# Editing a minibinder against a metal-dependent transcriptional regulator

A glutamate set among hydrophobic side chains marks this largely helical site on a metal-dependent transcriptional regulator from a Clostridiaceae bacterium. Every structure and outcome described here is a computed prediction, not a measurement.

The target sequence is: MGLLESGQNYLENIYILQQKQGLVRSVDLANAMGFSKPSVSRAVHLLADDGYLEFSDSGNLILTETGHKVAKNIYERHMFLAEYFMAMGVSEETAYDDACRLEYHISEETMERLKLHTINCALNCPKASSEKFFNFNKEKIQDLENFDPGKITALNDEQQ

The 87-residue binder starts as: SEAKKIILEIVEKYKNKELSFVQLVFILTAIGRELLEAKNKEKTQEVIKFIKKIIEEEEEDEENSDPFLIIFLKKLVDFLKRKIKKQ

This is the structural model for those sequences.
Amino acid sequence: MGLLESGQNYLENIYILQQKQGLVRSVDLANAMGFSKPSVSRAVHLLADDGYLEFSDSGNLILTETGHKVAKNIYERHMFLAEYFMAMGVSEETAYDDACRLEYHISEETMERLKLHTINCALNCPKASSEKFFNFNKEKIQDLENFDPGKITALNDEQQ
Amino acid sequence: SEAKKIILEIVEKYKNKELSFVQLVFILTAIGRELLEAKNKEKTQEVIKFIKKIIEEEEEDEENSDPFLIIFLKKLVDFLKRKIKKQ
Repeated sequence: MGLLESGQNYLENIYILQQKQGLVRSVDLANAMGFSKPSVSRAVHLLADDGYLEFSDSGNLILTETGHKVAKNIYERHMFLAEYFMAMGVSEETAYDDACRLEYHISEETMERLKLHTINCALNCPKASSEKFFNFNKEKIQDLENFDPGKITALNDEQQ
Repeated sequence: SEAKKIILEIVEKYKNKELSFVQLVFILTAIGRELLEAKNKEKTQEVIKFIKKIIEEEEEDEENSDPFLIIFLKKLVDFLKRKIKKQ
């Protein structure tokens, strides 16, 4: 059974904060999650007792190897579900909200089948995936080093 | 080989969690389709060999192997191989 949804939510938020700012304190976590500091303090101490996180000498929250694996898995579910919904045409705000609600409740079997379905859709439906996906993800694609938007446009122009 | 550089960069950004699995799948598939549209079998075969190297390196990573990255890359290779034979 292991860790409950609430504990996974705390671990995911610590993981996200570490990516954004490096060092994470309980007050950062409380602010990010909209919870009171006493509630966050209780939760992080329980997670530490269970071996999912530690406190540094400076009081920073540090994920253990086990905590990191849990947090990374939930974060990957979050990103996958949000992008899956946006690829279907769901708005960005709605897609992330729905992903946030679903990521703790979907079975691993269903997640695996959604990933396989994504692969099959991409390989079997080239025209719709090329143009709509490129426009939807324009900023993220343009941040890639050595990426030239003209090459992607040339791809799509040949299909027209 | 600009296609190889782009493919490697996309895979590395996915592994670093800067791209989602959905983004990985659709972007690499689009690049693969560009290679096929150019009808350059030699360049496409070079890219296939490069992707196979990526698969081997991922399979050798005992702690951080990503099974769905491997599944996708293998299906992409099979897809490219089939389309080249039809050309």

Each candidate edits the template, meaning the best binder so far. Edits carry forward only when their candidate becomes the template.

1. What do R33P, F72L and F79R do to predicted target engagement? Binder Arg33 hydrogen-bonds to the target backbone at Ala122 and Leu123, while Phe72 and Phe79 rest on target Ile119 and Leu123. Engagement is probably far weaker. No reliable complex emerges; a plausible cause is that proline disrupts the binder's second helix.

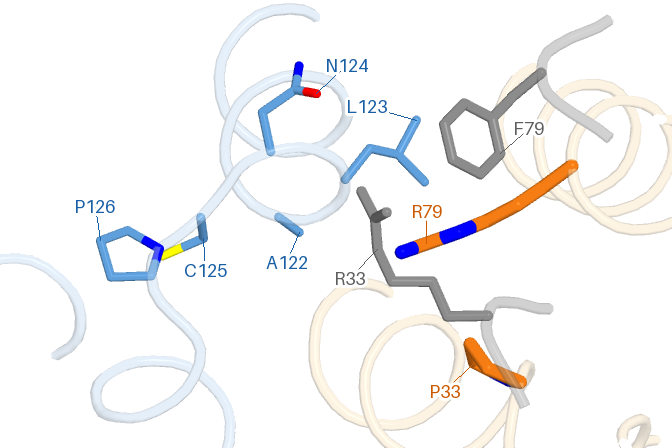
R33P and F79R near target Ala122 and Leu123, with old side chains gray, new ones orange and target residues blue. These views use one predicted model apiece and draw its polar contacts as dashes; the text goes by what most predictions agree on, which may be fewer bonds.

2. Do I27T, A30G and R33N help or harm binding? Binder Ile27 grazes target Ile141, Ala30 has no lasting partner, and Arg33 holds the target backbone. Neither, by the prediction. The binder shifts, setting Thr27 against target Phe134 and Leu144. Fresh packing may offset the lost arginine hydrogen bonds.

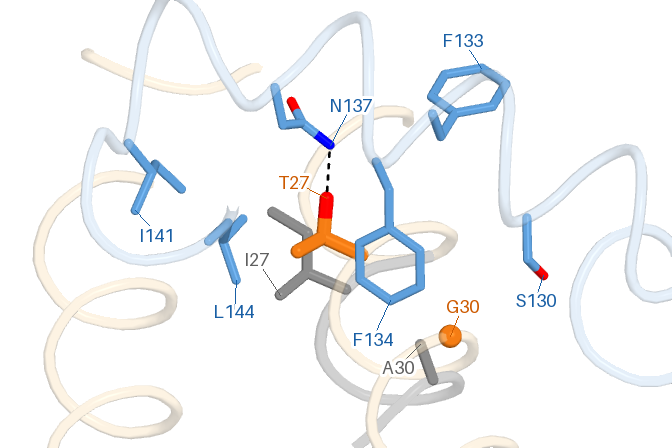
I27T and A30G near target Phe134, Ile141 and Leu144.

3. Which way does affinity move with F21N, F68Y and F79A? Binder Phe21 lies against target Phe80, Lys115 and Ile119, Phe68 against target Glu112, Lys115 and Leu116, and Phe79 against target Leu123. Predicted affinity moves far downward. The binder cannot be placed with confidence, perhaps because small, polar asparagine suits Phe21's greasy surroundings poorly.

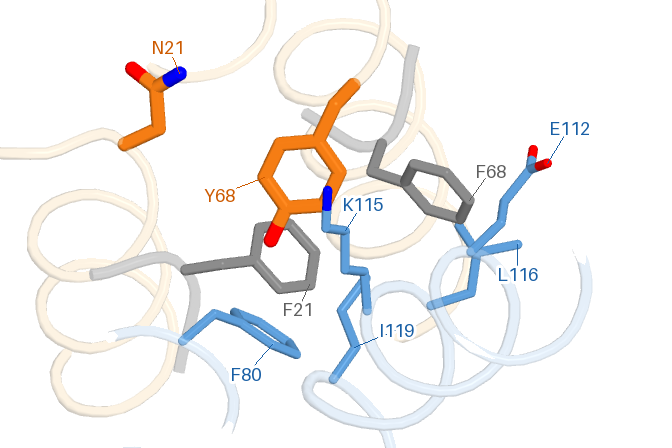
F68Y and F21N near target Phe80, Lys115 and Leu116.

4. Do F21L, V25L and E34Q give stronger binding than the template's? Binder Phe21 and Val25 share target Ile119, Val25 also meets target Thr118, and Glu34 has no regular contact. No, predicted binding weakens. Leu25 keeps its partners, but Leu21 misses Ile119 and binder Val22 loses Thr118. Leucine may be too small at position 21 or too bulky at 25.

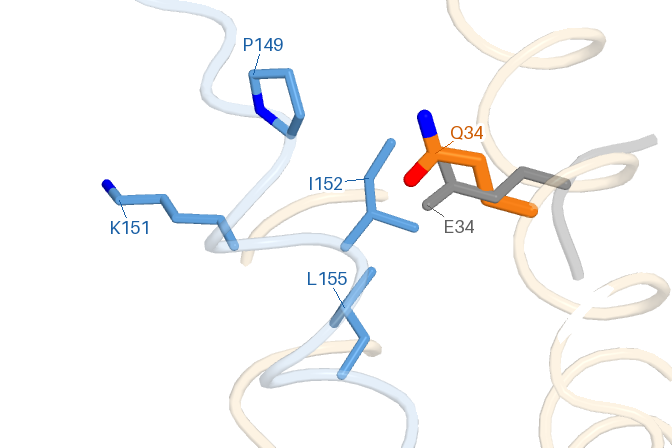
E34Q near target Pro149 and Ile152.

5. Is binding up, down or flat after E18K, Q23R and I27T? Binder Glu18 is unengaged, Gln23 touches target Glu83 and hydrogen-bonds to target Asn137, and Ile27 skims target Ile141. Predicted binding is up, and this candidate becomes the template. Arg23 forms a salt bridge with Glu83 and lies along target Phe136 and Asn137. That charge pairing plausibly helps despite nearby target Lys140, though no edit is tested alone.

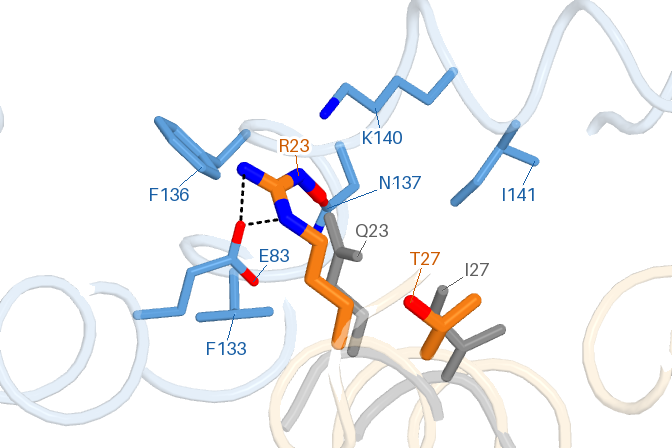
Q23R and I27T near target Glu83, Asn137 and Ile141.

6. Do E9Q, K75Q and F79Y do anything to binding? The old residues touch target Leu144, Ile119 and Leu123, respectively. Not really; the predicted effect is neutral. Gln9 loosens its contact, while Gln75 and Tyr79 keep theirs, suggesting that packing against Ile119 needs no charge at position 75.

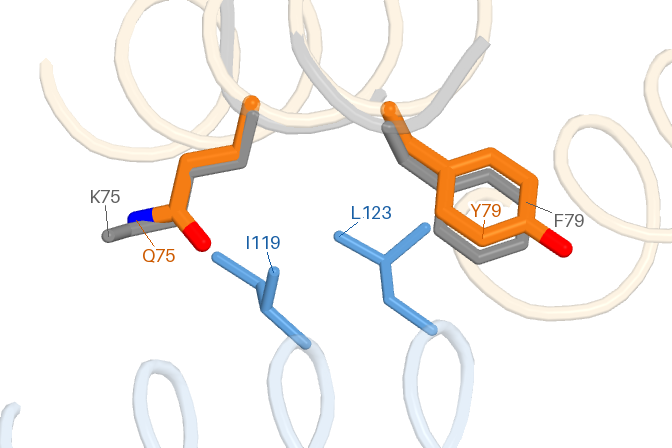
K75Q and F79Y beside target Ile119 and Leu123.

7. What follows for engagement from R33Q, E37D and F68K? Binder Arg33 bonds to the target backbone, Glu37 brushes target Lys127, and Phe68 covers target Glu112, Lys115 and Leu116. Much weaker engagement is predicted. The binder moves, Gln33 meets target Pro126, and Lys68 retains only Lys115. Trading a ring for a repelling charge is the likelier problem, since candidate 2 tolerates losing Arg33.

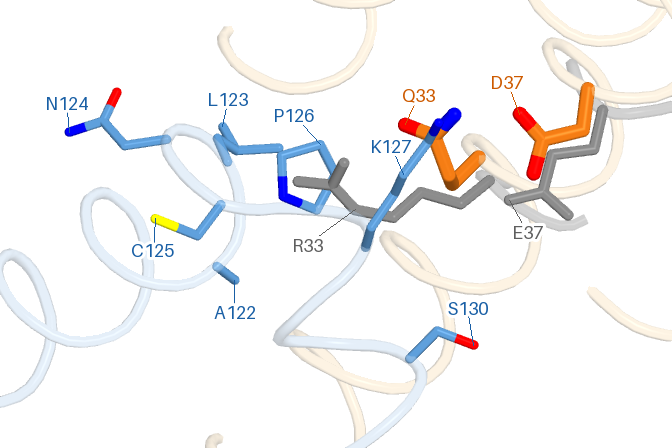
R33Q and E37D near target Pro126 and Lys127.

8. Is binding helped or harmed by K13L, S20G and E34Q? Binder Lys13 touches target Leu144, loop residue Ser20 meets target Met79 and hydrogen-bonds to target Glu83, and Glu34 is unpartnered. Modelled binding is helped, making this the template. In a shifted pose, binder Gly20 and Val22 make backbone hydrogen bonds with Glu83, as binder Lys17 does with target Tyr75. Leu13 and Gln34 make no lasting contact, so glycine's flexibility may be what lets the loop settle.

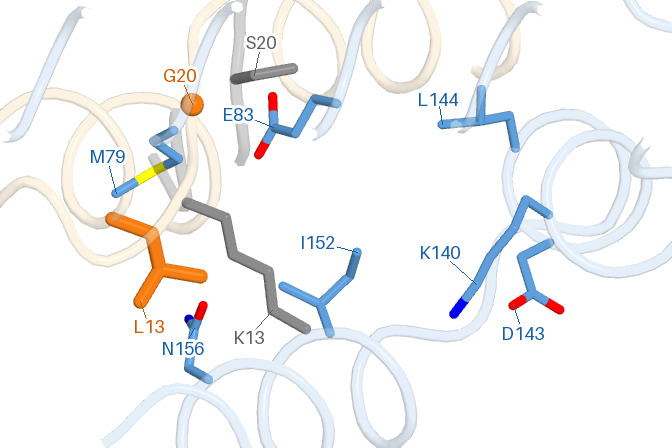
K13L and S20G near target Met79, Glu83 and Leu144.

9. In which direction do K17A, V22I and K75I take affinity? Binder Lys17 contacts target Tyr75 and salt-bridges target Glu76, Val22 nestles among target Phe80, Glu83, Tyr84 and Thr118, and Lys75 touches target Ile119. Computed affinity goes downward. Ala17 loses the bridge, Ile22 keeps valine's neighbours, and Ile75 adds target Leu123. Crowding at position 22 is possible, but the edits cannot be separated.

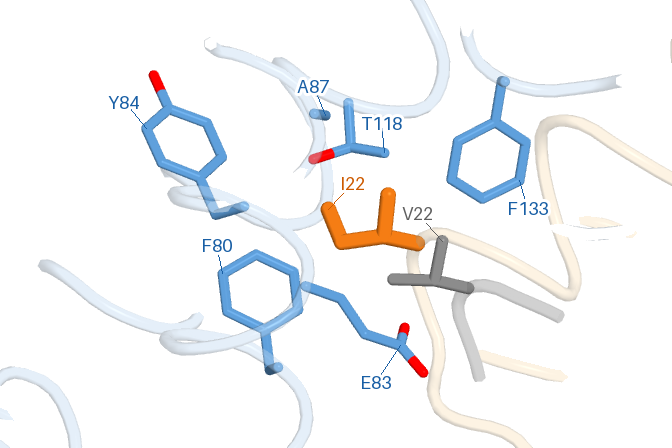
V22I among target Phe80, Glu83, Tyr84 and Thr118.

10. Do K18Q, R23E and K75R improve on the template's binding? Binder Lys18 has no stable partner, Arg23 leans on target Glu83, and Lys75 on target Ile119. No, binding is expected to weaken. Glu23 brings a negative charge beside Glu83, the pose changes, and binder Gly20 loses its hydrogen bond there. Repulsion is a reasonable explanation.

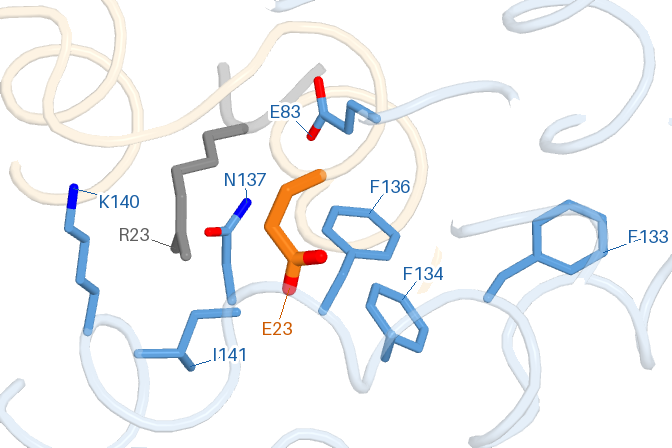
R23E near target Glu83, Phe134 and Asn137.

11. Up, down or flat: where is binding after L13M, K17G and P67K? Of the old residues, only Lys17 steadily engages the target, at Tyr75 and Glu76. The prediction is flat. Gly17 keeps the backbone bond to Tyr75, and Met13 reaches target Leu144 and Glu145. The lost salt bridge seems either dispensable or compensated.

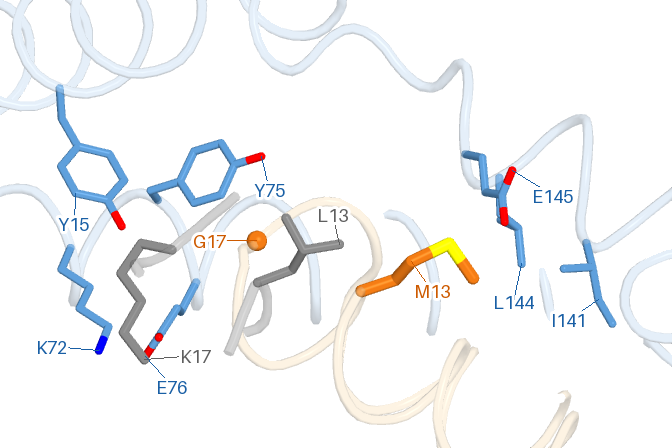
K17G and L13M near target Tyr75, Glu76 and Leu144.

12. Do V25L, F26L and F68L affect binding at all? Binder Val25 sits on target Thr118 and Ile119, Phe26 on target Thr118, Ala122 and Phe134, and Phe68 on target Glu112, Lys115 and Leu116. Yes, they weaken predicted binding. Leu25 adds Ala122, but Leu26 touches only target Phe133, and Leu68 only Lys115. Leucine probably cannot span the surfaces the rings cover.

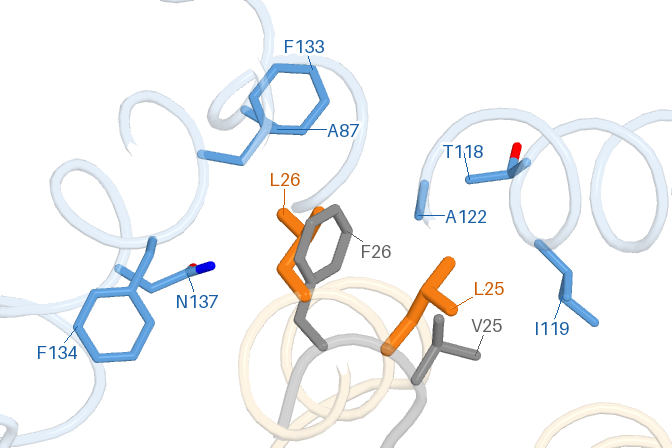
F26L and V25L near target Thr118, Ala122 and Phe133.

13. How should engagement respond to L13Y, K18L and F26K? Binder Leu13 and Lys18 lack regular partners, whereas Phe26 spans target Thr118, Ala122 and Phe134. Expected engagement is far weaker. No dependable arrangement is found, so contacts offer no explanation, but burying lysine's charge in this mostly nonpolar patch would likely be costly.

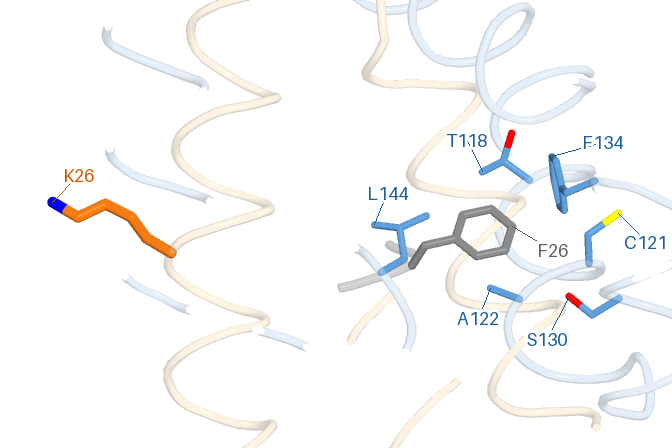
F26K, laid onto the template's pose, near target Thr118, Ala122 and Phe134.

14. Do L19A, G20R and I71S aid binding or hurt it? Binder Gly20 bonds through its backbone to target Glu83, Leu19 grazes target Met79 and Glu83, and Ile71 grazes target Leu116 and Ile119. They hurt predicted binding badly. Arg20 touches Glu83 without that bond, and the displaced binder loses Lys17's packing against target Tyr75 and Glu76. A long side chain may not fit this loop.

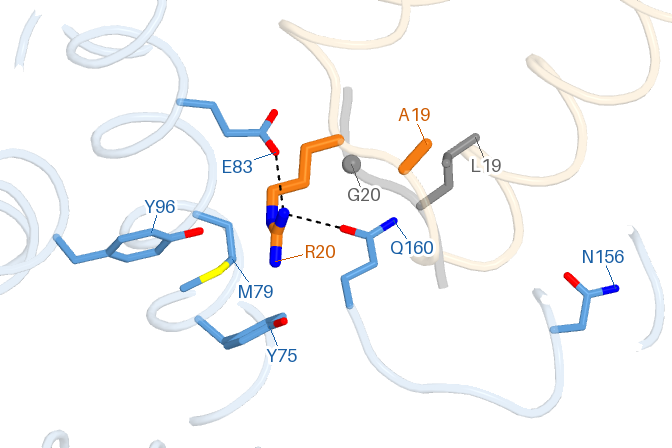
G20R and L19A near target Tyr75, Met79 and Glu83.

15. Where does affinity go with F21Y, F68W and K75N? Binder Phe21 and Phe68 flank target Lys115, and Lys75 rests on target Ile119. Nowhere much; predicted affinity stays put. All the replacements keep their predecessors' partners, suggesting that other aromatic rings can serve at positions 21 and 68.

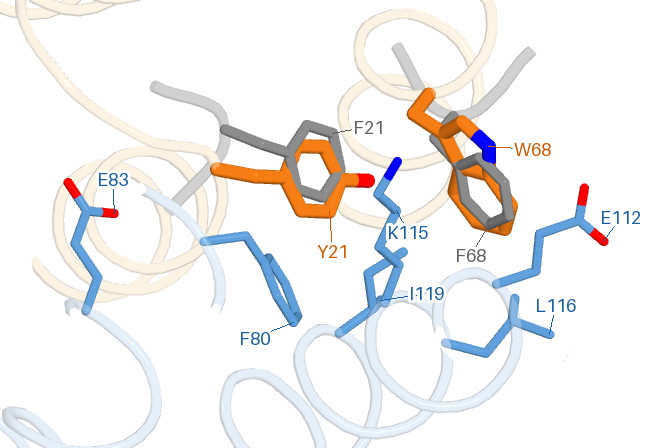
F21Y and F68W near target Phe80, Lys115 and Leu116.

16. Does stronger binding result from F26Y, L76M and F79N? Binder Phe26 covers target Thr118, Ala122 and Phe134, while Phe79 presses on target Leu123 and Leu76 brushes it. No; modelled binding roughly matches the template's. Tyr26 keeps Thr118 and Ala122 and meets target Phe133, while Asn79 hardly reaches Leu123. A ring appears to matter more at 26 than at 79.

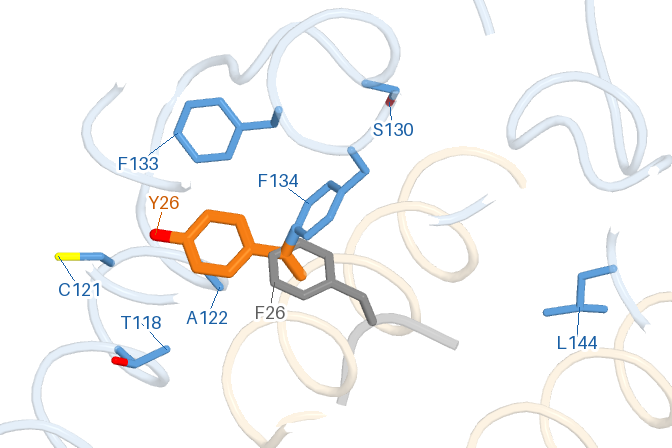
F26Y near target Thr118, Ala122 and Phe133.

17. Does binding rise, fall or hold after I10N, F21M and R23A? Binder Ile10 meets target Phe147, Phe21 meets target Phe80, Lys115 and Ile119, and Arg23 meets target Glu83. Predicted binding falls steeply. Asn10 loses its contact, Ala23 keeps only the backbone bond to Glu83, and Met21 retains the ring's partners. Several losses of packing may add up.

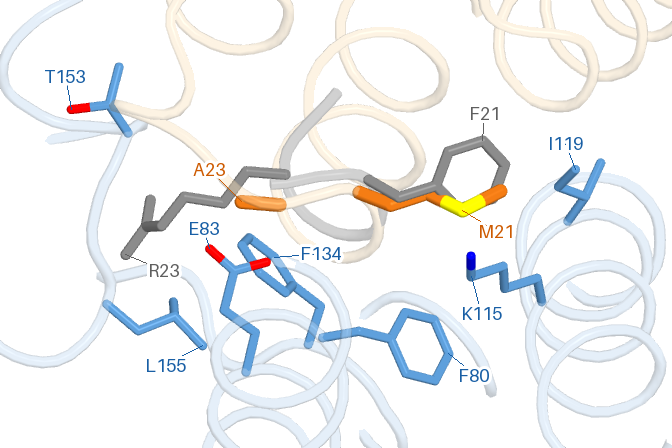
R23A and F21M near target Phe80, Glu83 and Ile119.

18. Do V22I, E37R and F79Y make any difference to binding? Binder Val22 sits among target Phe80, Glu83, Tyr84 and Thr118, Glu37 is unengaged, and Phe79 touches target Leu123. Yes, computed binding weakens. Ile22 and Tyr79 keep those contacts, Arg37 skims target Glu131, and binder Asp66 nears the like-charged target Glu76. Candidate 9 also carries V22I, hinting at a tight pocket, though the contacts do not settle it.

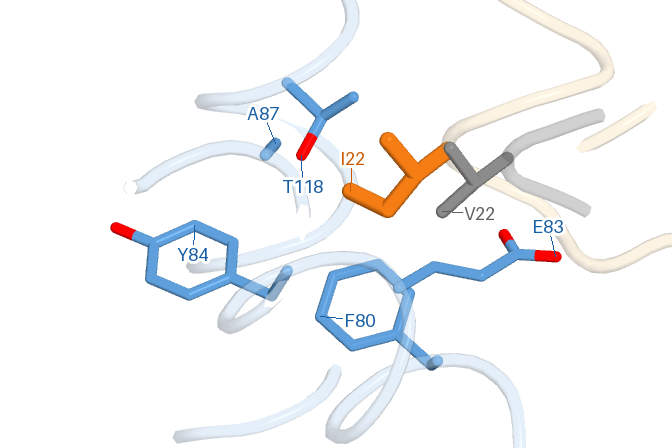
V22I beside target Phe80, Tyr84 and Ala87.

The best design overall is candidate 8, which carries K13L, E18K, S20G, Q23R, I27T and E34Q. It has a confidently modelled interface and is predicted to bind far better than the starting design.

Its sequence is: SEAKKIILEIVELYKNKKLGFVRLVFTLTAIGRQLLEAKNKEKTQEVIKFIKKIIEEEEEDEENSDPFLIIFLKKLVDFLKRKIKKQ

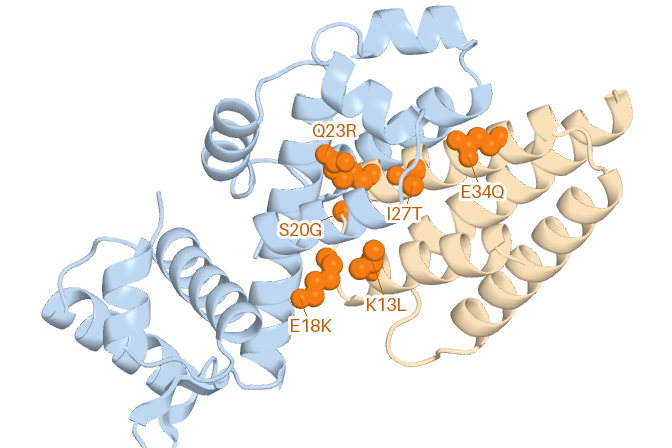
The final complex, with the target pale blue, the binder pale orange and side chains that differ from the start as orange spheres.

The predictions favor a hydrophobic binder face over target Phe80, Leu116, Thr118, Ile119 and Ala122, with aromatic rings at binder positions 21, 26 and 68 and compact valines at 22 and 25. Around target Glu83 they favor glycine at binder position 20, backbone hydrogen bonds and arginine at 23, although its salt bridge is absent from the final model. Binder Ile10 adds packing against target Phe147, while binder positions 75 and 79 can accept neutral polar residues.

Because every candidate combines edits, the warnings are inferences. The predictions disfavor lysine or leucine at binder positions 26 and 68, a nonaromatic residue at 21, extra bulk at 20, 22 or 25, an acid facing target Glu83, and proline within the binder's second helix.